Target, precorrin-2 dehydrogenase from an unclassified Spirochaetota (possibly one domain of it): MKLYPAMLRISDRRAIVIGGGSVALRKIKDLLECGALITVIAPRIHEAVHELAALYPDKIEIINRTYKRGDCAGAAVVFSATDDEGVNREVFKEAREHNIFINAVDDPQNCTFFVPSWFNRGGLIVAVSTSGESPALAARIRRDIESMVPESIADTLEALEKTRILLTGDSEFATLTSPQRGSLLTRIVNNDELLRELVQCYSSGSLKSFIKDLLSNAASSGSGLLE

Starting binder, a nanobody: QVQLVETGGGLVQPGGSLRLSCAASGFTFSKYAFGWARQVPGKGLEWVSYILRDGDTFYQDSVKGRFTISRDNAKSTVYLQMNSLKPEDTAVYYCATGDVKSRKSRGRASWGQGTQVTVSS

Here is the predicted structure of the unmutated complex.
Amino acid sequence: MKLYPAMLRISDRRAIVIGGGSVALRKIKDLLECGALITVIAPRIHEAVHELAALYPDKIEIINRTYKRGDCAGAAVVFSATDDEGVNREVFKEAREHNIFINAVDDPQNCTFFVPSWFNRGGLIVAVSTSGESPALAARIRRDIESMVPESIADTLEALEKTRILLTGDSEFATLTSPQRGSLLTRIVNNDELLRELVQCYSSGSLKSFIKDLLSNAASSGSGLLE
Amino acid sequence: QVQLVETGGGLVQPGGSLRLSCAASGFTFSKYAFGWARQVPGKGLEWVSYILRDGDTFYQDSVKGRFTISRDNAKSTVYLQMNSLKPEDTAVYYCATGDVKSRKSRGRASWGQGTQVTVSS
């Protein structure tokens, strides 16, 4: 694969969107969901973009003019979402000069990163890429995977995260080493019965006692829970 | 004078449901977009959902499938139906709206005073 799959942390980072149409609107909605600070630059702005900016004035800034050189300054990422090929190339040129990640929508030759078809369910992120060969197939596969993921996955992830925090932050577990904590979590995840019990105990407020009992049984039996 | 008043909060057990209402006055309701944000104890304010003038909606991933935003233009009211509530949904919930007249510069969102939602066993 000629692409490196990565999750970008852009919360509270500047994202620049060049363009104000329906394509730009979709990018703005996604960026807002990721917590980005969004600057939209276009001479014509879709009504829904104005509505979002009015609702989220601390997140979305609108600059109602055409792109000018220098507009990419300070950006973590840039989306070029205009139907003006000249503007798209100028934006790419500026972003490349400053090593800023740029996606020119539907123009893979002017991209330094690609956006997959993705969903987030309670912290589980699934991203599907066909490396630009078929966005429609990527979207279909993403929908198929999304329908296969149980609604309970969010609860499961939450219970596992709370367990990890408990193991690292509570004095009753202070003697566990990092490998021991990892081994315990891996064993829970790979045992369907333990995983169901973990989620049950988290939901009922008995997570700590569940973990204590699990460790006590492992210690007295000499089992591999801490292996 | 723009006024937003949230109601419908309260105490509910995990897995339960609540319906929040945001009654709006002092402006032409149908010309505005609305959103819900929440302030979680020990954390900052986080966006939850929005509904645009044409009825287009959006939800933060942590509430997708559980929460439904809607609007009733005849009653000048925005709703948030919250199902399958979890302890982490515990927060003060705020309704917000924005004036789209300020297309050239940032407007300022108008906020309600909030309603408390507590999800606890």

Precorrin-2 dehydrogenase catalyzes a step in making siroheme. Everything below, from the structures to the verdicts on binding, was computed by a model, and none of it was measured in a laboratory. Residues are numbered sequentially along each chain.

The nanobody sat on a helical stretch of the target running from E47 to L55, plus the loop after it at Y56 and P57. This surface is mixed. E47 and E51 are acidic, L52 and L55 are greasy, and E33 and K29 lie close by on another helix.

In the starting design, the binder's Y50 and L52, both in CDR2, covered the greasy part. R53 paired with the target's E47 and E51, and D56 paired with its K29. From CDR3, V100 lay against E51, A109 against P57, and R106 close to E61. The framework helped too, with W47 against Y56 and K86 in a salt bridge with D155.

## L52F with F58E

The short version for L52F plus F58E: likely much worse binding. Both positions are in CDR2. In the starting design, the binder's L52 nestled against the target's A48, E51 and L52, while F58 rested on E33. The model gave no trustworthy pose for the variant, so its new contacts can't be read. One plausible problem is that F58E set an acid beside the acidic E33, but the mutations came as a pair and the blame can't be divided. Both were dropped.

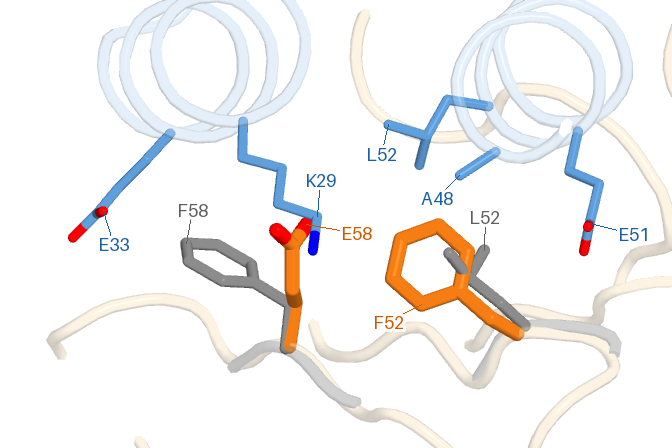
L52F and F58E modeled on the earlier pose, with the old side chains in gray, the new ones in orange, and the target's K29, E33, A48, E51 and L52 in blue. These views use one predicted model apiece and draw its polar contacts as dashes; the text follows the consensus of the predictions, so the two can differ.

## D56N with V100I

For the D56N and V100I variant, binding to the target probably deteriorates, and by a wide margin. D56, in CDR2, had formed a salt bridge with the target's K29. V100, in CDR3, had lain against E51. Asparagine is close to aspartate in size but carries no charge, so losing the pairing with K29 may have hurt. V100I only added a little greasy bulk. The predicted pose was too uncertain to show what either residue did, and the starting design stayed the best so far.

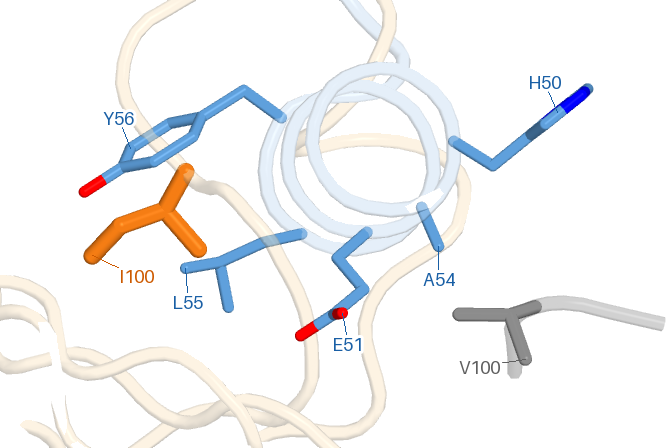
V100I modeled on the earlier pose, near the target's H50, E51, A54, L55 and Y56.

## G98D with K104D

Taken together, G98D and K104D may well bind the target far less tightly than the best design so far. Both sit in CDR3. G98 only grazed the target's A54 and L55, and K104 had no lasting contact at all. The model couldn't place the variant reliably. A likely factor is charge: the pair added two acids and removed a lysine from a loop facing a target surface rich in glutamates. Neither mutation was kept.

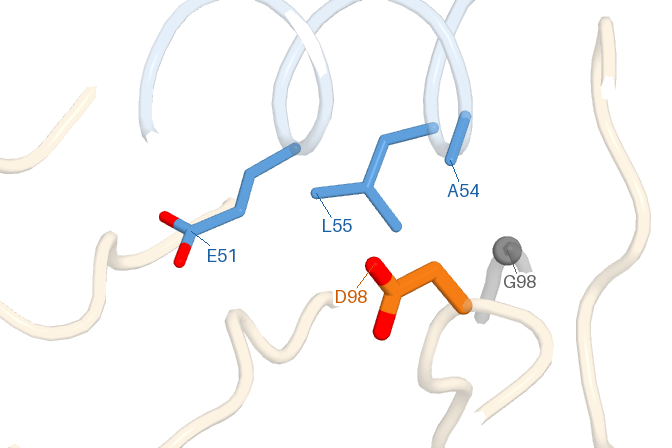
G98D in CDR3, with the target's E51, A54 and L55.

## L52N with R103T

When L52N and R103T are introduced into the best design so far, predicted binding to the target declines. L52 had been in greasy contact with the target's helix, at A48, E51 and L52. R103, in CDR3, had just brushed H50. Asparagine is polar and a poor stand-in for leucine against a greasy neighbor, which may explain part of the loss. R103T also took away a positive charge, and without a dependable pose the two effects can't be separated. The design went no further.

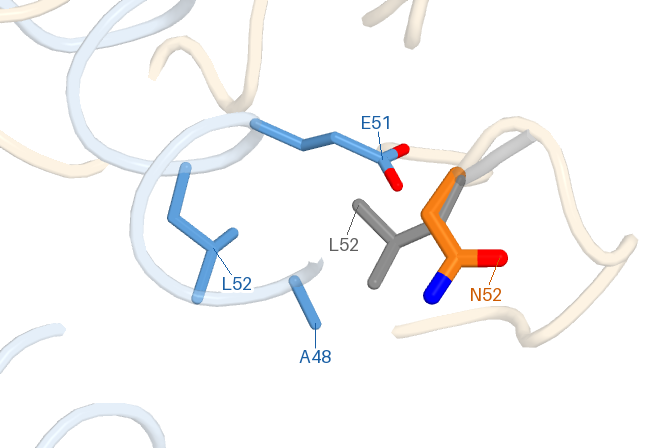
L52N modeled on the earlier pose, beside the target's A48, E51 and L52.

## S105K

Upon S105K, the complex with the target was predicted to form more readily. The contacts don't show why. S105, in CDR3, had no steady contact with the target, and neither did the lysine that replaced it. The neighboring R106 even lost a side-chain hydrogen bond to the backbone of P57. A fair guess is that an extra positive charge suits a loop facing so many acids, even without a defined partner. S105K was carried forward.

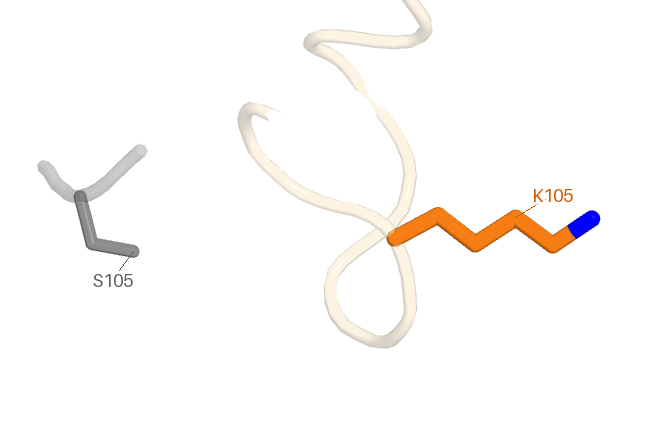
S105K in CDR3, where no target residue is close enough to be drawn.

## Y50W

The short version for Y50W: likely much worse binding. Y50, in CDR2, lay across the target's L52, L55 and Y56, in the middle of the interface. Tryptophan is also aromatic, but it is larger, and the extra bulk may not have fitted here. The model offered no reliable pose to confirm that. Y50 stayed.

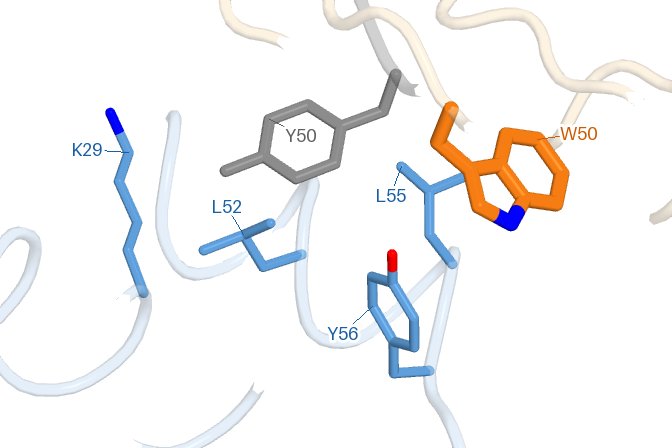
Y50W in CDR2, with the target's K29, L52, L55 and Y56.

## Y50F

For the Y50F variant, binding to the target probably deteriorates, again by a lot. Phenylalanine keeps tyrosine's ring and loses only the hydroxyl, so this was about the gentlest change possible at the position. Y50 had been touching the same trio, L52, L55 and Y56. The loss suggests that a purely greasy ring isn't enough here and that some polarity matters, although the pose was too uncertain to show what went missing. Y50 stayed once more.

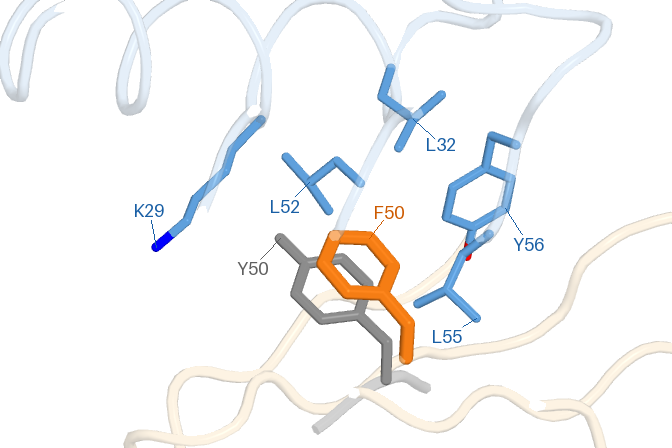
Y50F in CDR2, with the target's L32, L52, L55 and Y56 among the residues drawn.

## A33P

Taken alone, the A33P variant may well bind the target more tightly than the best design so far. Residue 33 is in CDR1, where alanine rested against the target's E51 and L55. Proline rested against the same two residues, so the contact list doesn't account for the gain. Proline does stiffen the backbone, and a loop held in a suitable shape is one possible reason. A33P joined S105K in the best design so far.

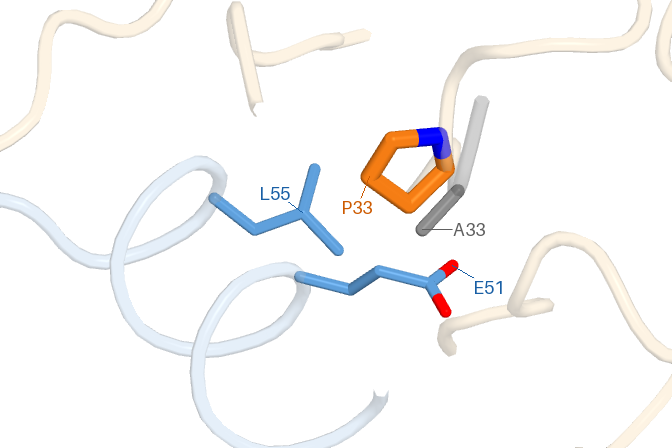
A33P in CDR1, against the target's E51 and L55.

## G98A

When G98A is introduced into the best design so far, predicted binding to the target declines sharply. This is a change of a single methyl group, and the new alanine actually sat more firmly against A54 and L55 than glycine had. Elsewhere, R106 gained a salt bridge with D58, but R103 lost its salt bridge with E47 and its contact with H50, and A109 came away from P57. Glycine allows backbone shapes that other residues resist, so even a small side chain may have disturbed the loop. G98 was kept.

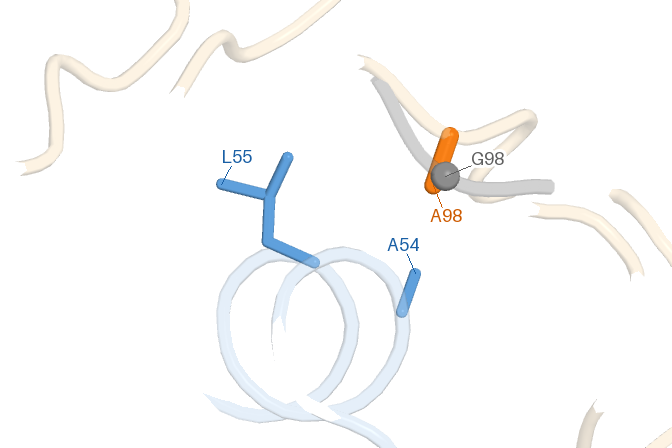
G98A in CDR3, with the target's A54 and L55.

## R53W with G98M

Upon R53W and G98M, the complex with the target was predicted to form far less readily. R53, in CDR2, had been one of the busiest residues: its side chain paired with the target's E47 and E51, and its backbone hydrogen-bonded to E51. Tryptophan has no positive charge to offer those acids, which probably cost something. G98M also put a long side chain where glycine had been, so the loss can't be pinned on R53W alone. No dependable pose emerged, and neither mutation was kept.

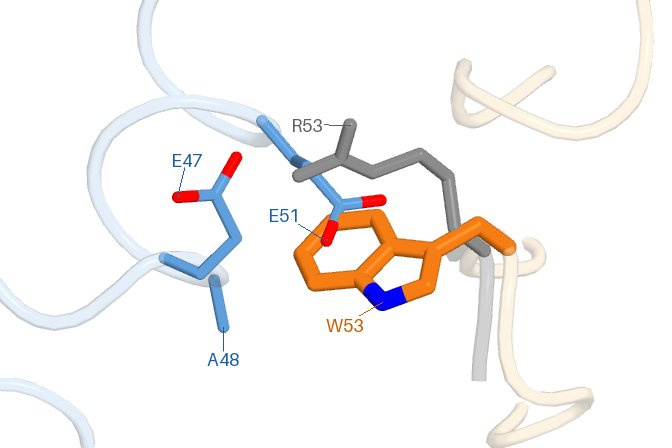
R53W modeled on the earlier pose, near the target's E47, A48 and E51.

## V100T

The short version for V100T: likely better binding. Valine and threonine are nearly the same size and shape, but threonine carries a hydroxyl. Both lay against the target's E51, so the listed contact didn't change. The likeliest reason is that a slightly polar side chain is more at ease beside a charged glutamate than a greasy one. V100T was added to A33P and S105K in the best design so far.

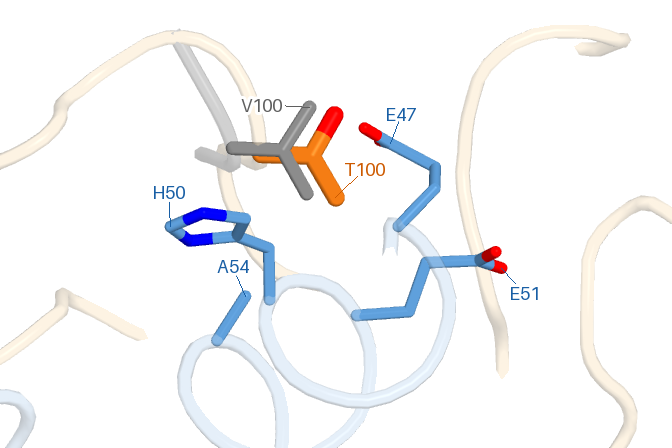
V100T in CDR3, with the target's E47, H50, E51 and A54.

## T100F

For the T100F variant, binding to the target probably deteriorates badly. Phenylalanine reached more of the target than threonine did, touching H50 and A54 as well as E51. More contact didn't help. A big greasy ring beside a charged glutamate may simply be a poor match for this spot. T100 stayed.

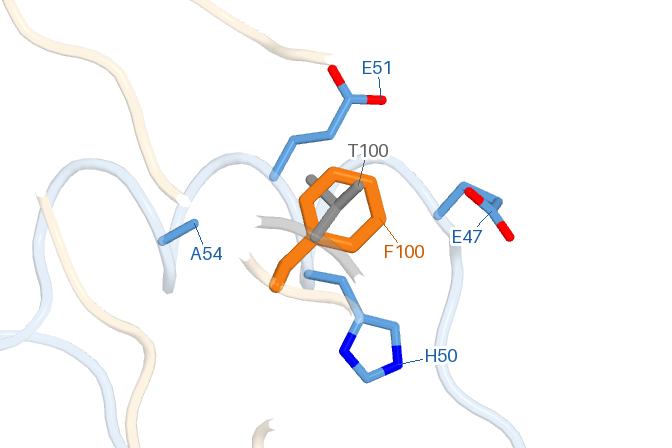
T100F in CDR3, with the target's E47, H50, E51 and A54.

## Y50H with F58W

Taken together, Y50H and F58W may well bind the target more tightly than the best design so far. The binder's new H50 kept its hold on the target's L55 and Y56 and added a hydrogen bond to Y56, though it gave up L52. At position 58, tryptophan touched E33 and Y56 only lightly, where phenylalanine had rested squarely on E33. K105 also lost a backbone hydrogen bond with I62. A smaller, polar ring at position 50 may suit this mixed patch, but the pair was never split, so F58W could have contributed too. Both were carried forward.

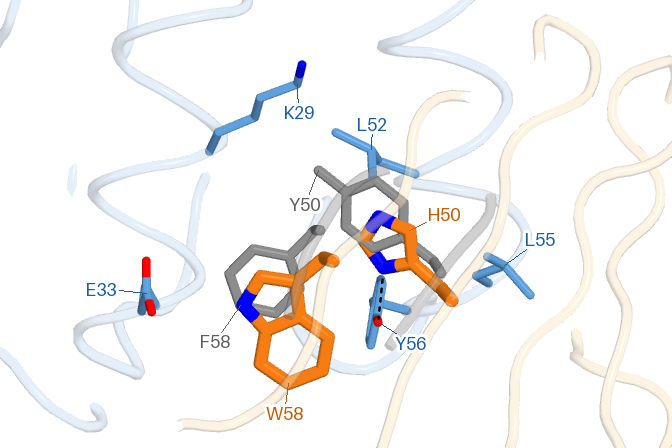
Y50H and F58W in CDR2, with the target's K29, E33, L52, L55 and Y56.

## F34L

When F34L is introduced into the best design so far, predicted binding to the target holds about steady. F34, in CDR1, only skimmed the target's L55, and leucine did the same. The binder's W58 picked up a hydrogen bond to E33 and settled against it, with no visible benefit. Swapping one greasy residue for another at the edge of the contact seems to matter little. F34 was retained.

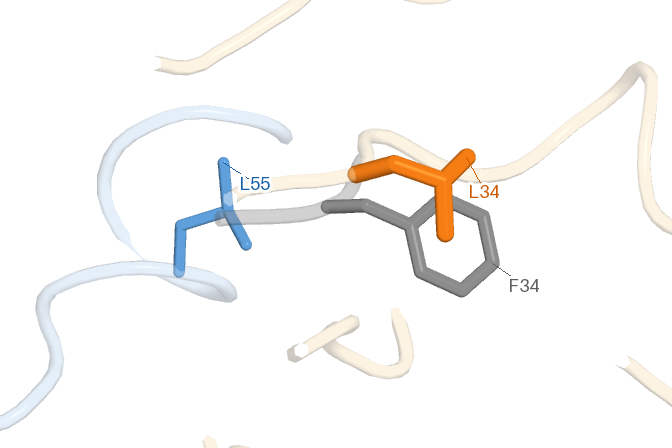
F34L in CDR1, near the target's L55.

## P33D with G98R

Upon P33D and G98R, the complex with the target was predicted to form far less readily. P33 had been resting against the target's E51 and L55, and aspartate there would set an acid beside an acid. G98R replaced the smallest residue with one of the largest. Either could have done the damage, and the model found no pose worth trusting. Both were discarded.

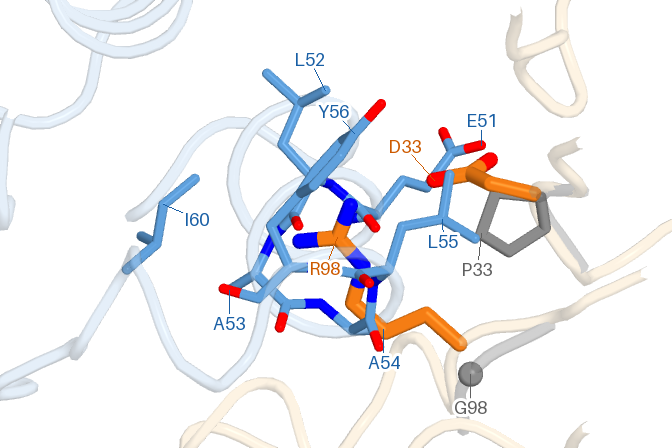
P33D and G98R modeled on the earlier pose, with the target's E51, A54, L55 and Y56 among the residues drawn.

## L52S

The short version for L52S: likely much worse binding. The binder's L52 had been lying against E51 and L52 of the target, and serine, small and polar, only skimmed E51. D56 lost its salt bridge with K29 as well. W58 gained the same contacts with E33 seen with F34L, and they didn't make up for it. The loss of greasy contact is the likely cause. L52 stayed.

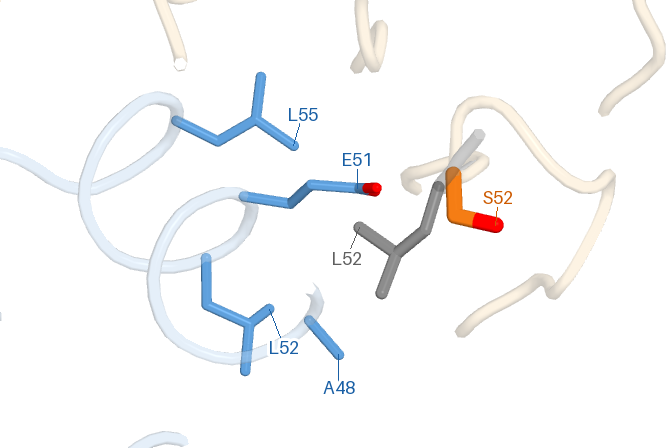
L52S in CDR2, with the target's A48, E51, L52 and L55.

## A109V

For the A109V variant, binding to the target probably persists about unchanged. Alanine and valine, late in CDR3, both rested on the target's P57. R106 lost its salt bridge with E61, yet the prediction hardly moved. A slightly larger greasy residue seems to be tolerated here without adding anything. A109 was kept.

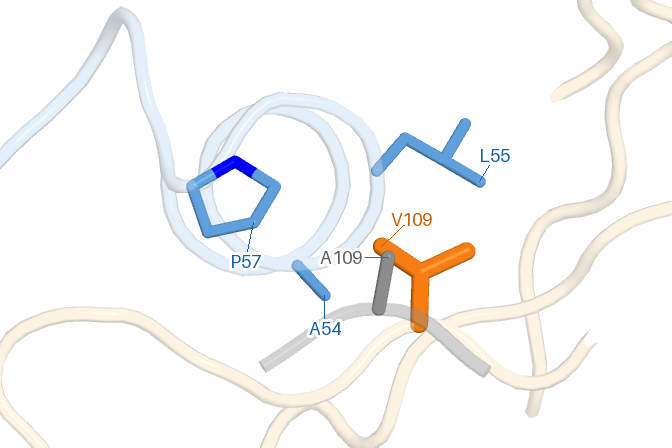
A109V in CDR3, with the target's A54, L55 and P57.

## The overall best

The best design overall carries A33P, Y50H, F58W, V100T and S105K, and it is predicted to bind far better than the starting design. In its modeled complex, K105 and R106 both form salt bridges with the target's E61, and R103 hydrogen-bonds to H50.

Final binder: QVQLVETGGGLVQPGGSLRLSCAASGFTFSKYPFGWARQVPGKGLEWVSHILRDGDTWYQDSVKGRFTISRDNAKSTVYLQMNSLKPEDTAVYYCATGDTKSRKKRGRASWGQGTQVTVSS

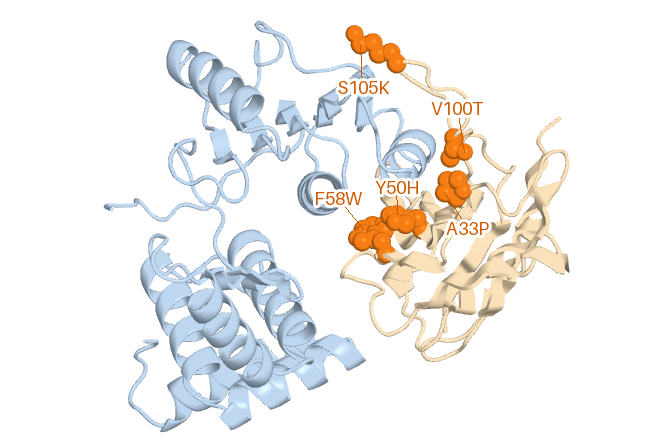
The whole final complex, with the target in pale blue, the binder in pale orange, and the side chains that differ from the start as orange spheres.

## What this target wants from a binder

The predictions favor a binder that matches a mixed surface piece by piece. In CDR2, position 52 wants a greasy leucine against the target's L52: serine alone was costly, and phenylalanine and asparagine also fared badly, though each came with a second mutation. Position 50 seems to want a ring with some polarity and modest size. Tryptophan and phenylalanine both lost, while histidine did well alongside F58W.

Charge should oppose charge. Keeping R53 for E47 and E51, and D56 for K29, looks sensible, although both were only tested in pairs. Lysine at 105 was favored on its own. Added acids near the glutamates are best avoided, with the caveat that every one tried came with another change.

In CDR3, position 98 should stay glycine, since even alanine was heavily penalized. Position 100 prefers a small, slightly polar threonine to valine or a bulky phenylalanine. In CDR1, proline at 33 was favored over alanine, while positions 34 and 109 tolerated similar greasy residues without gain. Extra contact is a poor guide by itself: G98A and T100F both touched more of the target at their own positions, and both were predicted to bind far worse.